Researcher: The target is glutaredoxin 3 from Comamonadaceae, possibly just one domain of it. The site spans a helical stretch, neighbouring strands and the N-terminus, and the binder is a nanobody.

Target: MTLKITVYSKSACPQCESAKSLLKARSLPYEEIKIDDEAERLAFYAKCGPAVRQMPQVFINDQRVGGLTGLQAALQQLGL

Starting nanobody: QVQLQESGGGLVQAGGSLRLSCKASGITLSDYFNTWYRQAPGKERELVALIFPNGLPLTVDSVKGRFTISRDNVQNTVYLEMNNLKPEDTAVYYCNALSLDGLENYWGQGTQVTVSS

This is the structural model for those sequences.
């Protein structure tokens, strides 16, 4: 089972650092896409959904699983 | 009250097919990770397949191409279609639903699948 993990993040984001640290601790490779431009970030949130207002946003095999808590729930289900 | 009820297990010959169902009440399955696990005697419970809230499926390599997870949002039911069954697929199969925030975790009672050689 191969996982493609993408972390969308921004600067000065403690939960973004926590998500990346969790993935590193589990030896799970990921791609980071940092969006520091506010206009680009707001457009990204709109594409994710009407309730999405914060970073990070984590994707597993192109499925958005949400922020830090969503990543934790997904890893639990996957046994990782 | 939340309930997940598995059905569709049974005894089947190798090469055969079964479709497992997991009917949910008390929750809307499309708000949760929906997962099939299995546990053979003397072994740890293992992931078989997961379907995300948006309907995208994921299967483990050992069953890829043989098993398909799907969900019917109108019937509030998740399925596992199992084809080309092998004796090593013999296990109790469990349906699970976990909320995205990880705070709600629900299990079915399990359904036995036995594959004879």
């Amino acid at each position: 089972m191969t996982l493609k993990i993408t972390v969308y993040s921004k600067s000065a984001c403690p939960q973004c650092e926590s998500a990346k640290s969790l993935l590193k601790a589990r030896s799970l490779p990921y791609e980071e896409i940092k969006i520091d431009d506010e206009a680009e970030r707001l457009a990204f949130y709109a594409k994710c959904g009407p309730a999405v207002r914060q970073m990070p946003q984590v994707f597993i095999n192109d499925q958005r699983v949400g922020g830090l808590t969503g990543l934790q729930a997904a890893l639990q289900q996957l046994g990782l | 009250q939340v309930q997940l009820q598995e059905s569709g297990g049974g005894l089947v010959q190798a090469g055969g097919s079964l479709r497992l169902s997991c009917k949910a009440s008390g929750i809307t399955l499309s708000d949760y990770f929906n997962t099939w696990y299995r546990q053979a005697p003397g072994k740890e419970r293992e992931l078989v397949a997961l379907i995300f809230p948006n309907g995208l499926p994921l299967t483990v390599d050992s069953v890829k191409g043989r098993f398909t997870i799907s969900r019917d949002n109108v019937q509030n039911t998740v399925y596992l279609e199992m084809n080309n069954l092998k004796p090593e697929d013999t296990a109790v199969y469990y349906c699970n639903a976990l909320s995205l925030d990880g705070l709600e975790n629900y299990w079915g009672q399990g359904t036995q699948v036995t594959v004879s050689s």

Modeller: All structures and outcomes here are computed, not measured. Numbering is sequential along each chain, with no antibody scheme. Initially, binder T35, Y37 and N96 hydrogen-bond to the target's helical Q77. Binder F33 and L98 lie against that helix, F52 and N54 meet the target's strand around Q63, and L47, L58 and D61 reach target M1.

Researcher: Taking the best design so far as the incumbent, is G to K at binder position 102 a gain, a loss or no change?

Modeller: A large predicted loss. G102, in CDR3, only grazes target A73, and the mutant has no reliable placement. Lysine may crowd the helix, or the loop may need glycine's flexibility.

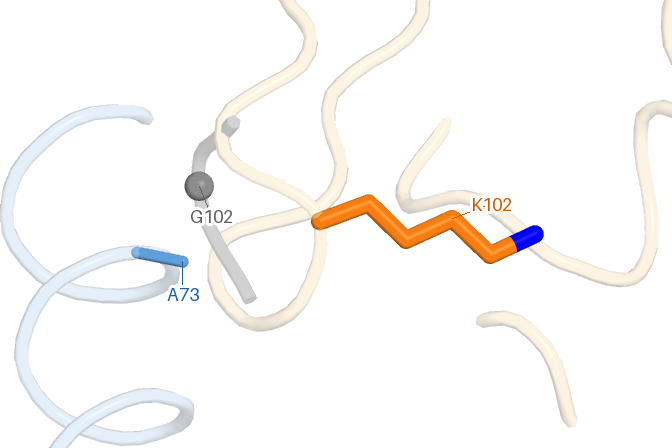
G to K at 102 overlaid on the earlier pose near A73, with the old residue gray, the new orange and the target blue. In every panel, a dashed line is a polar contact in that particular model; the text counts only contacts that most of the models share.

Researcher: How does F to L at position 33, with N to S at 54, compare with the incumbent?

Modeller: It probably underperforms, by a wide margin. F33, in CDR1, covers target V65, A73, A74 and Q77, while N54, in CDR2, hydrogen-bonds to target Q63. The mutant's docking is uncertain. Leucine may underfill the ring's place, but the swaps cannot be separated here.

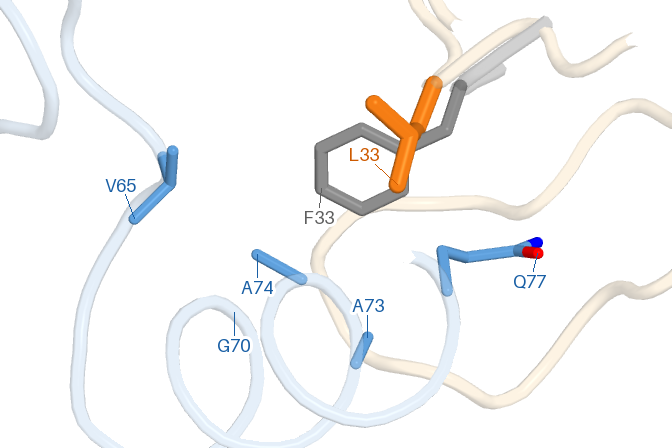
F to L at 33, with target V65, A73, A74 and Q77.

Researcher: Is binding increased, decreased or unchanged by L to Y at position 98?

Modeller: Essentially unchanged, in the prediction. This CDR3 residue keeps target A73 and Q77 but gives up Q76. Elsewhere, binder F33 leaves target V65, L47 leaves target M1, and Y37 drops a hydrogen bond to Q77. The ring seems tolerated without adding anything, so the incumbent stays.

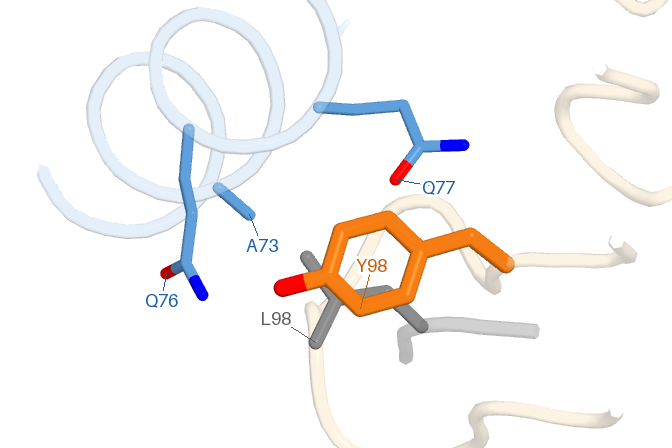
L to Y at 98, with target A73, Q76 and Q77.

Researcher: Is F to E at position 33, with L to A at 100, a downgrade?

Modeller: Yes, a steep predicted downgrade, with no trustworthy pose. Glutamate would put a charge against the largely nonpolar patch under F33. Alanine shortens L100, a CDR3 residue that skims target V65, T69, G70 and A73. Either could be responsible.

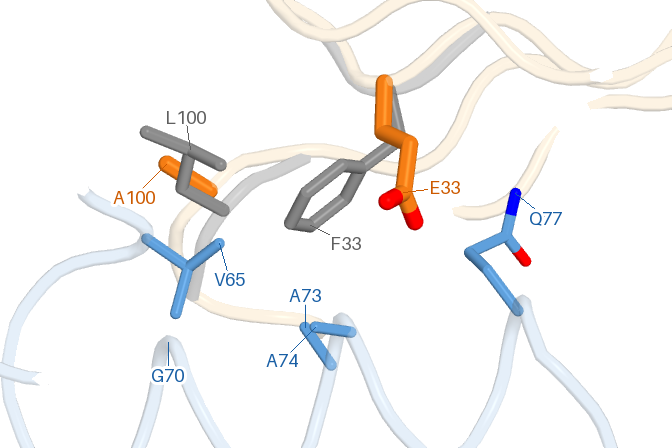
F to E at 33 and L to A at 100, overlaid on the earlier pose near target V65, A73, A74 and Q77.

Researcher: Would F to Q at position 52, with L to M at 100, help or hurt?

Modeller: It is expected to hurt badly. F52, in CDR2, rests on target Q63 and V65, and the mutant finds no convincing fit. Methionine keeps position 100 nonpolar, so I suspect the lost ring, though this pair cannot establish that.

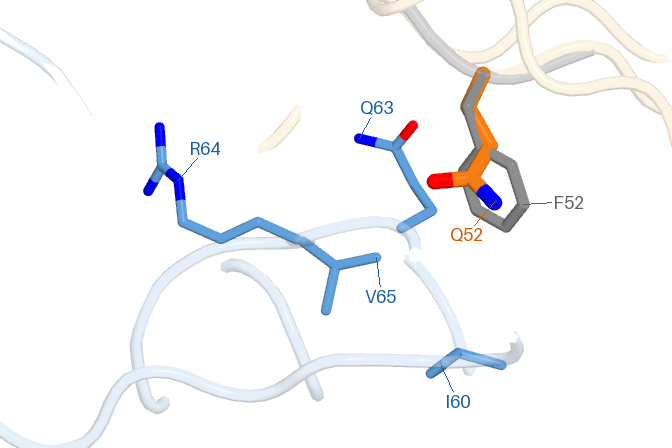
F to Q at 52, overlaid on the earlier pose by target I60, Q63 and V65.

Researcher: Would F to V at position 33 make binding worse or better?

Modeller: Much worse, as modelled, and the placement becomes uncertain. This swap comes alone, so position 33 itself matters. Valine is hydrophobic, but probably too short to span target V65 and the helix as the ring does.

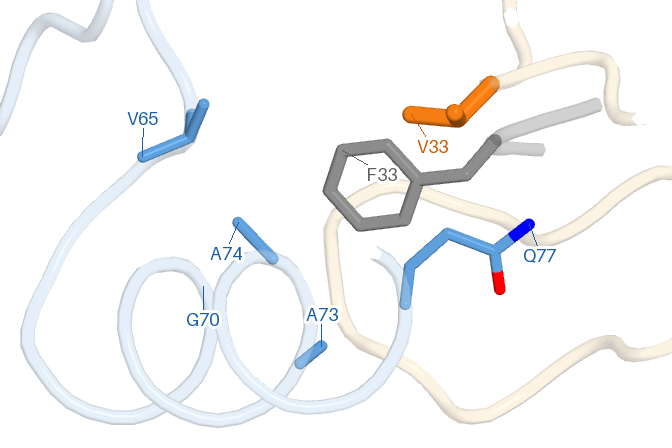
F to V at 33, with target V65, A73, A74 and Q77.

Researcher: Gain, loss or no change from L to N at position 100?

Modeller: A heavy predicted loss, leaving no dependable pose. Leucine's light contacts hardly explain that. Perhaps it shields the surface around target V65 and G70, where a polar amide would give up water without finding a partner.

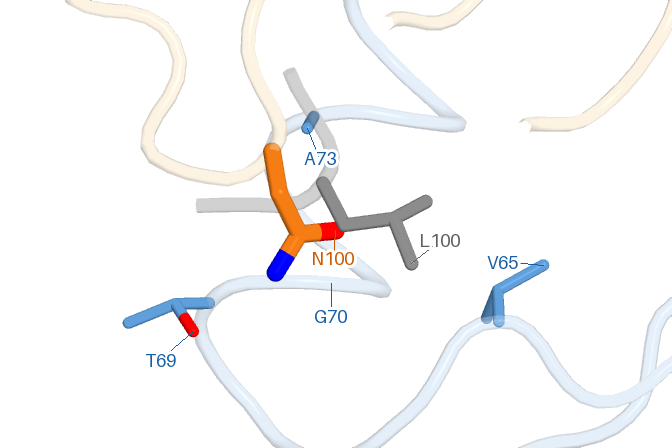
L to N at 100, with target V65, T69, G70 and A73.

Researcher: How does L to V at position 50, with F to Y at 52, measure up?

Modeller: It probably falls far short of the incumbent. In CDR2, L50 leans on target Q77 and F52 on the strand, whereas the mutant cannot be placed with confidence. Valine might leave a gap, or tyrosine's hydroxyl might lack room.

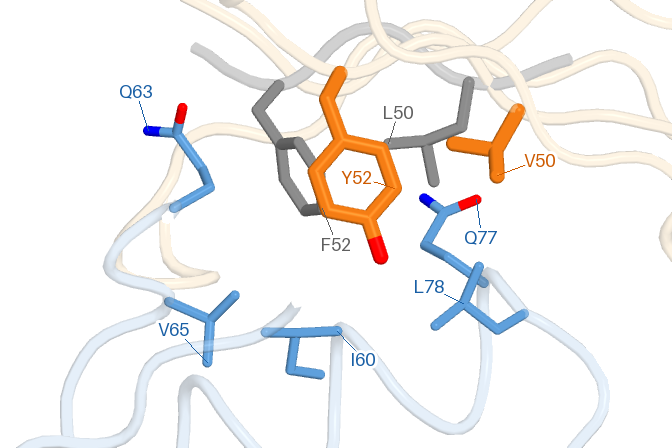
L to V at 50 and F to Y at 52, with target Q63, V65 and Q77.

Researcher: How would you classify binding with F to L at position 52 and N to S at 96?

Modeller: Sharply decreased, by prediction, with the docking unresolved. Leucine offers target Q63 and V65 no flat ring, and serine may be too short for the hydrogen bond that N96, in CDR3, makes to target Q77. The blame cannot be divided.

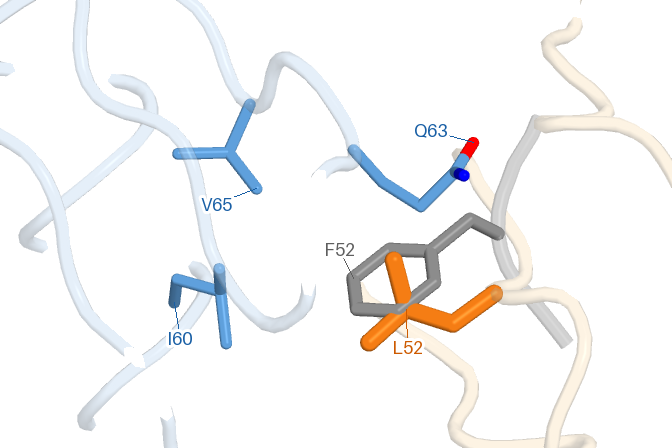
F to L at 52, with target I60, Q63 and V65.

Researcher: Should L to M at position 56 count as a downgrade?

Modeller: No, a predicted upgrade, and it becomes the incumbent. At this CDR2 position, leucine brushes target Q63 and methionine brushes target N61. Such faint contacts don't explain the gain, though an unbranched chain may settle more easily at the rim.

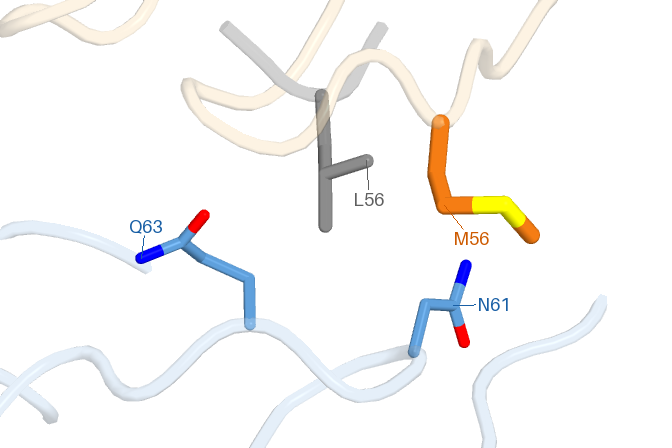
L to M at 56, with target N61 and Q63.

Researcher: Does F to Y at position 33, with L to M at 100, help or hurt?

Modeller: It is predicted to help, and both swaps join M56 in the incumbent. F33 at this stage contacts target V65 and A74; tyrosine keeps them and adds Q77. M100 sits firmly against target Q63 and V65, which leucine only skims. Keeping a ring beside a flexible nonpolar chain plausibly fills the space better, but neither swap earns the credit alone.

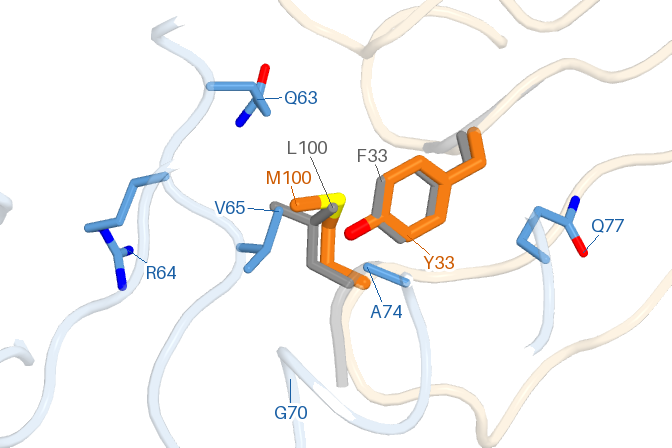
F to Y at 33 and L to M at 100, with target Q63, V65, A74 and Q77.

Researcher: Is the binder worse or better with T to V at position 35?

Modeller: Far worse in the prediction, with no credible pose. T35, in CDR1, hydrogen-bonds to target Q77. Valine has nearly the same shape but a methyl in place of the hydroxyl, which suggests that this bond matters.

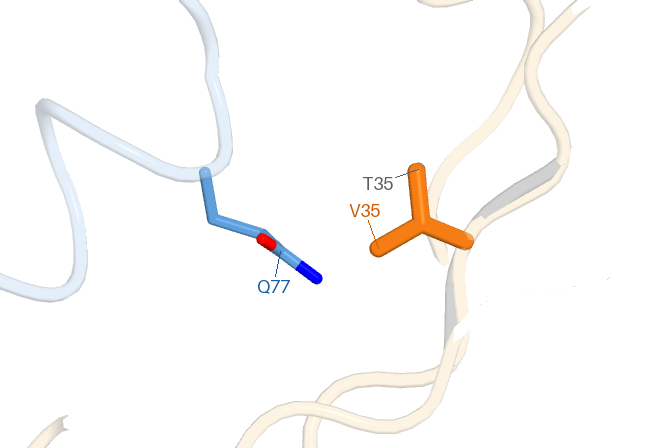
T to V at 35, overlaid on the earlier pose beside target Q77.

Researcher: Is P to S at position 53, with L to F at 58, a gain or a loss?

Modeller: A large computed loss. In CDR2, P53 presses against target Q63, and L58 against target M1 and L3. The mutant's position is unreliable. Serine could loosen the loop, or phenylalanine could crowd the target's N-terminus.

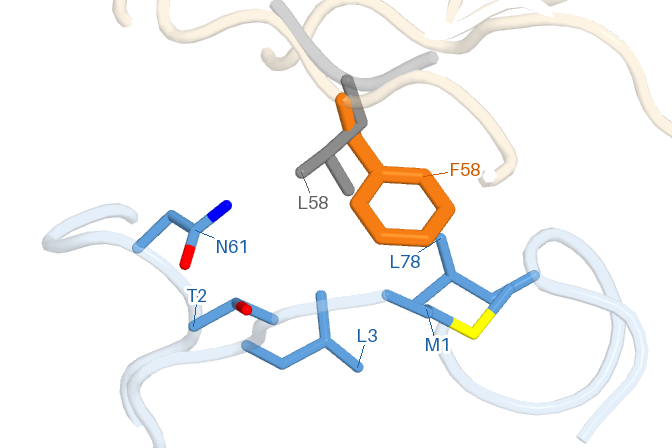
L to F at 58, with target M1, L3 and L78.

Researcher: How does F to K at position 52 fare against the incumbent?

Modeller: It probably does far worse, and no clear binding mode emerges. F52 now lies on target I60 and Q63. Lysine removes the ring and brings a charge toward a hydrophobic side chain, likely a poor exchange.

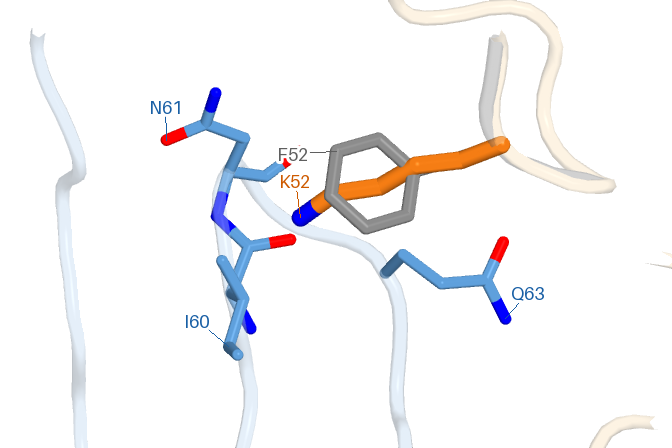
F to K at 52, overlaid on the earlier pose by target I60, N61 and Q63.

Researcher: Does binding rise, fall or hold with F to I at position 52 and P to R at 53?

Modeller: It is predicted to fall steeply, with the pose left in doubt. Both original residues contact target Q63. Branched isoleucine may cover the strand poorly, and arginine trades a compact, rigid residue for a long, charged one. Either might suffice.

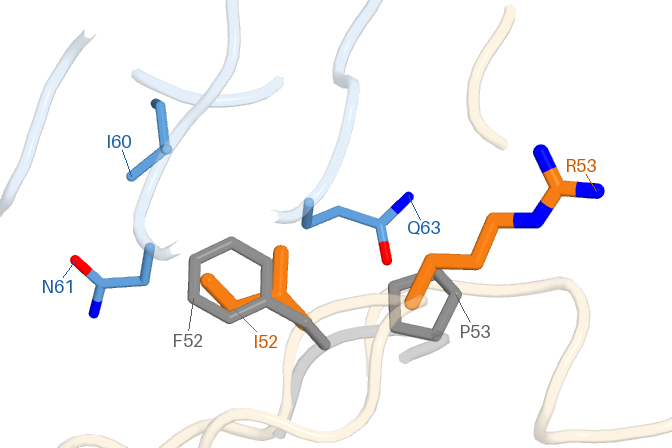
F to I at 52 and P to R at 53, overlaid on the earlier pose by target I60, N61 and Q63.

Researcher: Is P to S at position 53, on its own, a downgrade?

Modeller: Yes, a major one, as computed. Serine only grazes target Q63, where proline sits snugly, and binder M100 loses target V65. Proline probably holds CDR2 in shape. This swap could also account for the earlier loss with L to F at 58, leaving that one unjudged.

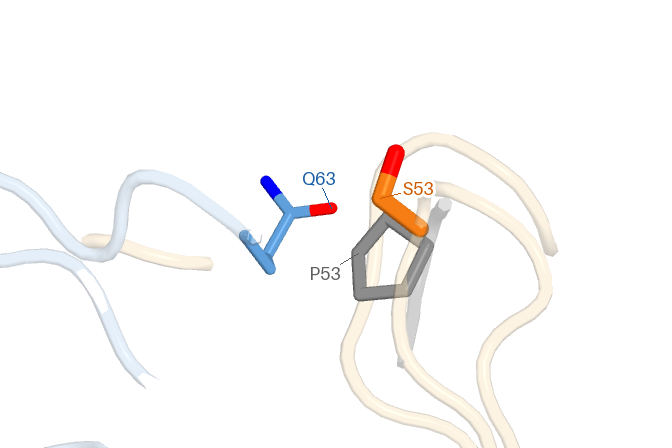
P to S at 53, with target Q63.

Researcher: Would L to N at position 98 help or hurt?

Modeller: Neither, really, by prediction, so L98 stays. Asparagine keeps the contact with target Q77 and adds a hydrogen bond to it, while binder N54 gains one to the backbone of target N61. But binder Y37 stops hydrogen-bonding to Q77, so the changes may cancel.

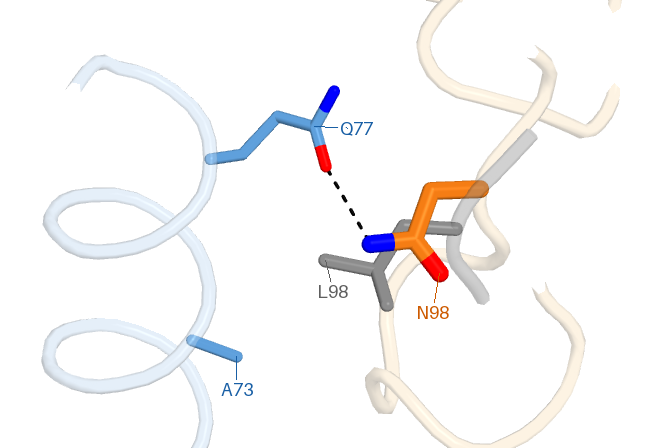
L to N at 98, with target A73 and Q77.

Researcher: Would N to S at position 54, by itself, make things worse or better?

Modeller: Better, as modelled, and it is carried forward. N54 lies against target Q63 and bonds to it through its own backbone; serine keeps a hydrogen bond with less bulk. Binder M56 now settles on Q63 and binder D61 on target M1, while P53 and M100 ease away from Q63. The smaller residue may let the loop reseat. That points to leucine at 33 in the earlier pairing's loss, although the background differs.

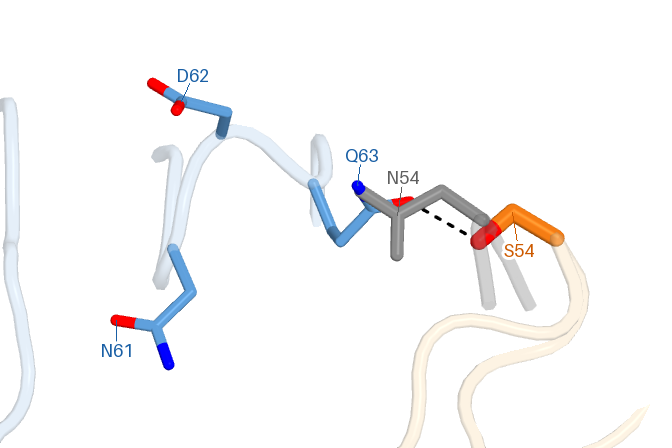
N to S at 54, with target N61, D62 and Q63.

Researcher: Which design is best overall?

Modeller: The one carrying Y33, S54, M56 and M100. Its interface is confidently modelled, and it is predicted to bind far better than the start.

Final nanobody: QVQLQESGGGLVQAGGSLRLSCKASGITLSDYYNTWYRQAPGKERELVALIFPSGMPLTVDSVKGRFTISRDNVQNTVYLEMNNLKPEDTAVYYCNALSMDGLENYWGQGTQVTVSS

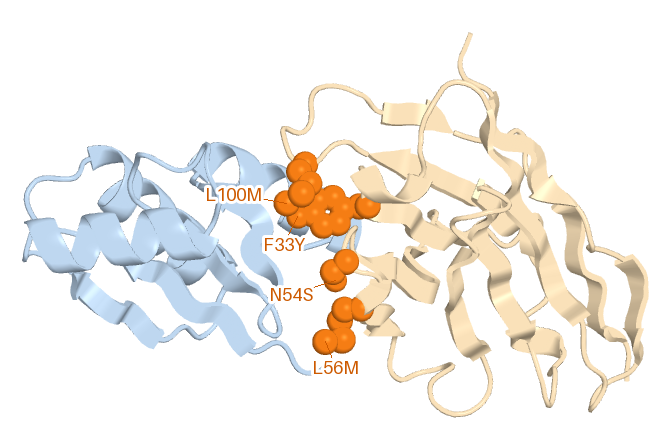
The final complex, target pale blue and binder pale orange, with side chains that differ from the start as orange spheres.

Researcher: What does this target want from a binder?

Modeller: The predictions favor hydrogen-bonding partners around target Q77: T35 most clearly, accompanied by Y37 and N96. They favor an aromatic ring at binder position 33, over target A74, and a long nonpolar chain at 100, against target V65, with tyrosine and methionine the best pair seen.

Along the target's I60 and Q63, they favor F52, P53, a small hydrogen-bonding serine at 54 and methionine at 56. Every mutant replacing F52 fares badly, though only lysine appears alone. Binder L47, L58 and D61 cover the target's M1 and L78, but their individual worth is unknown. Position 98 tolerates leucine, tyrosine or asparagine.

The predictions argue against shrinking residue 33, removing the hydroxyl at 35, replacing the proline at 53, putting asparagine at 100, or placing lysine at 52 or 102.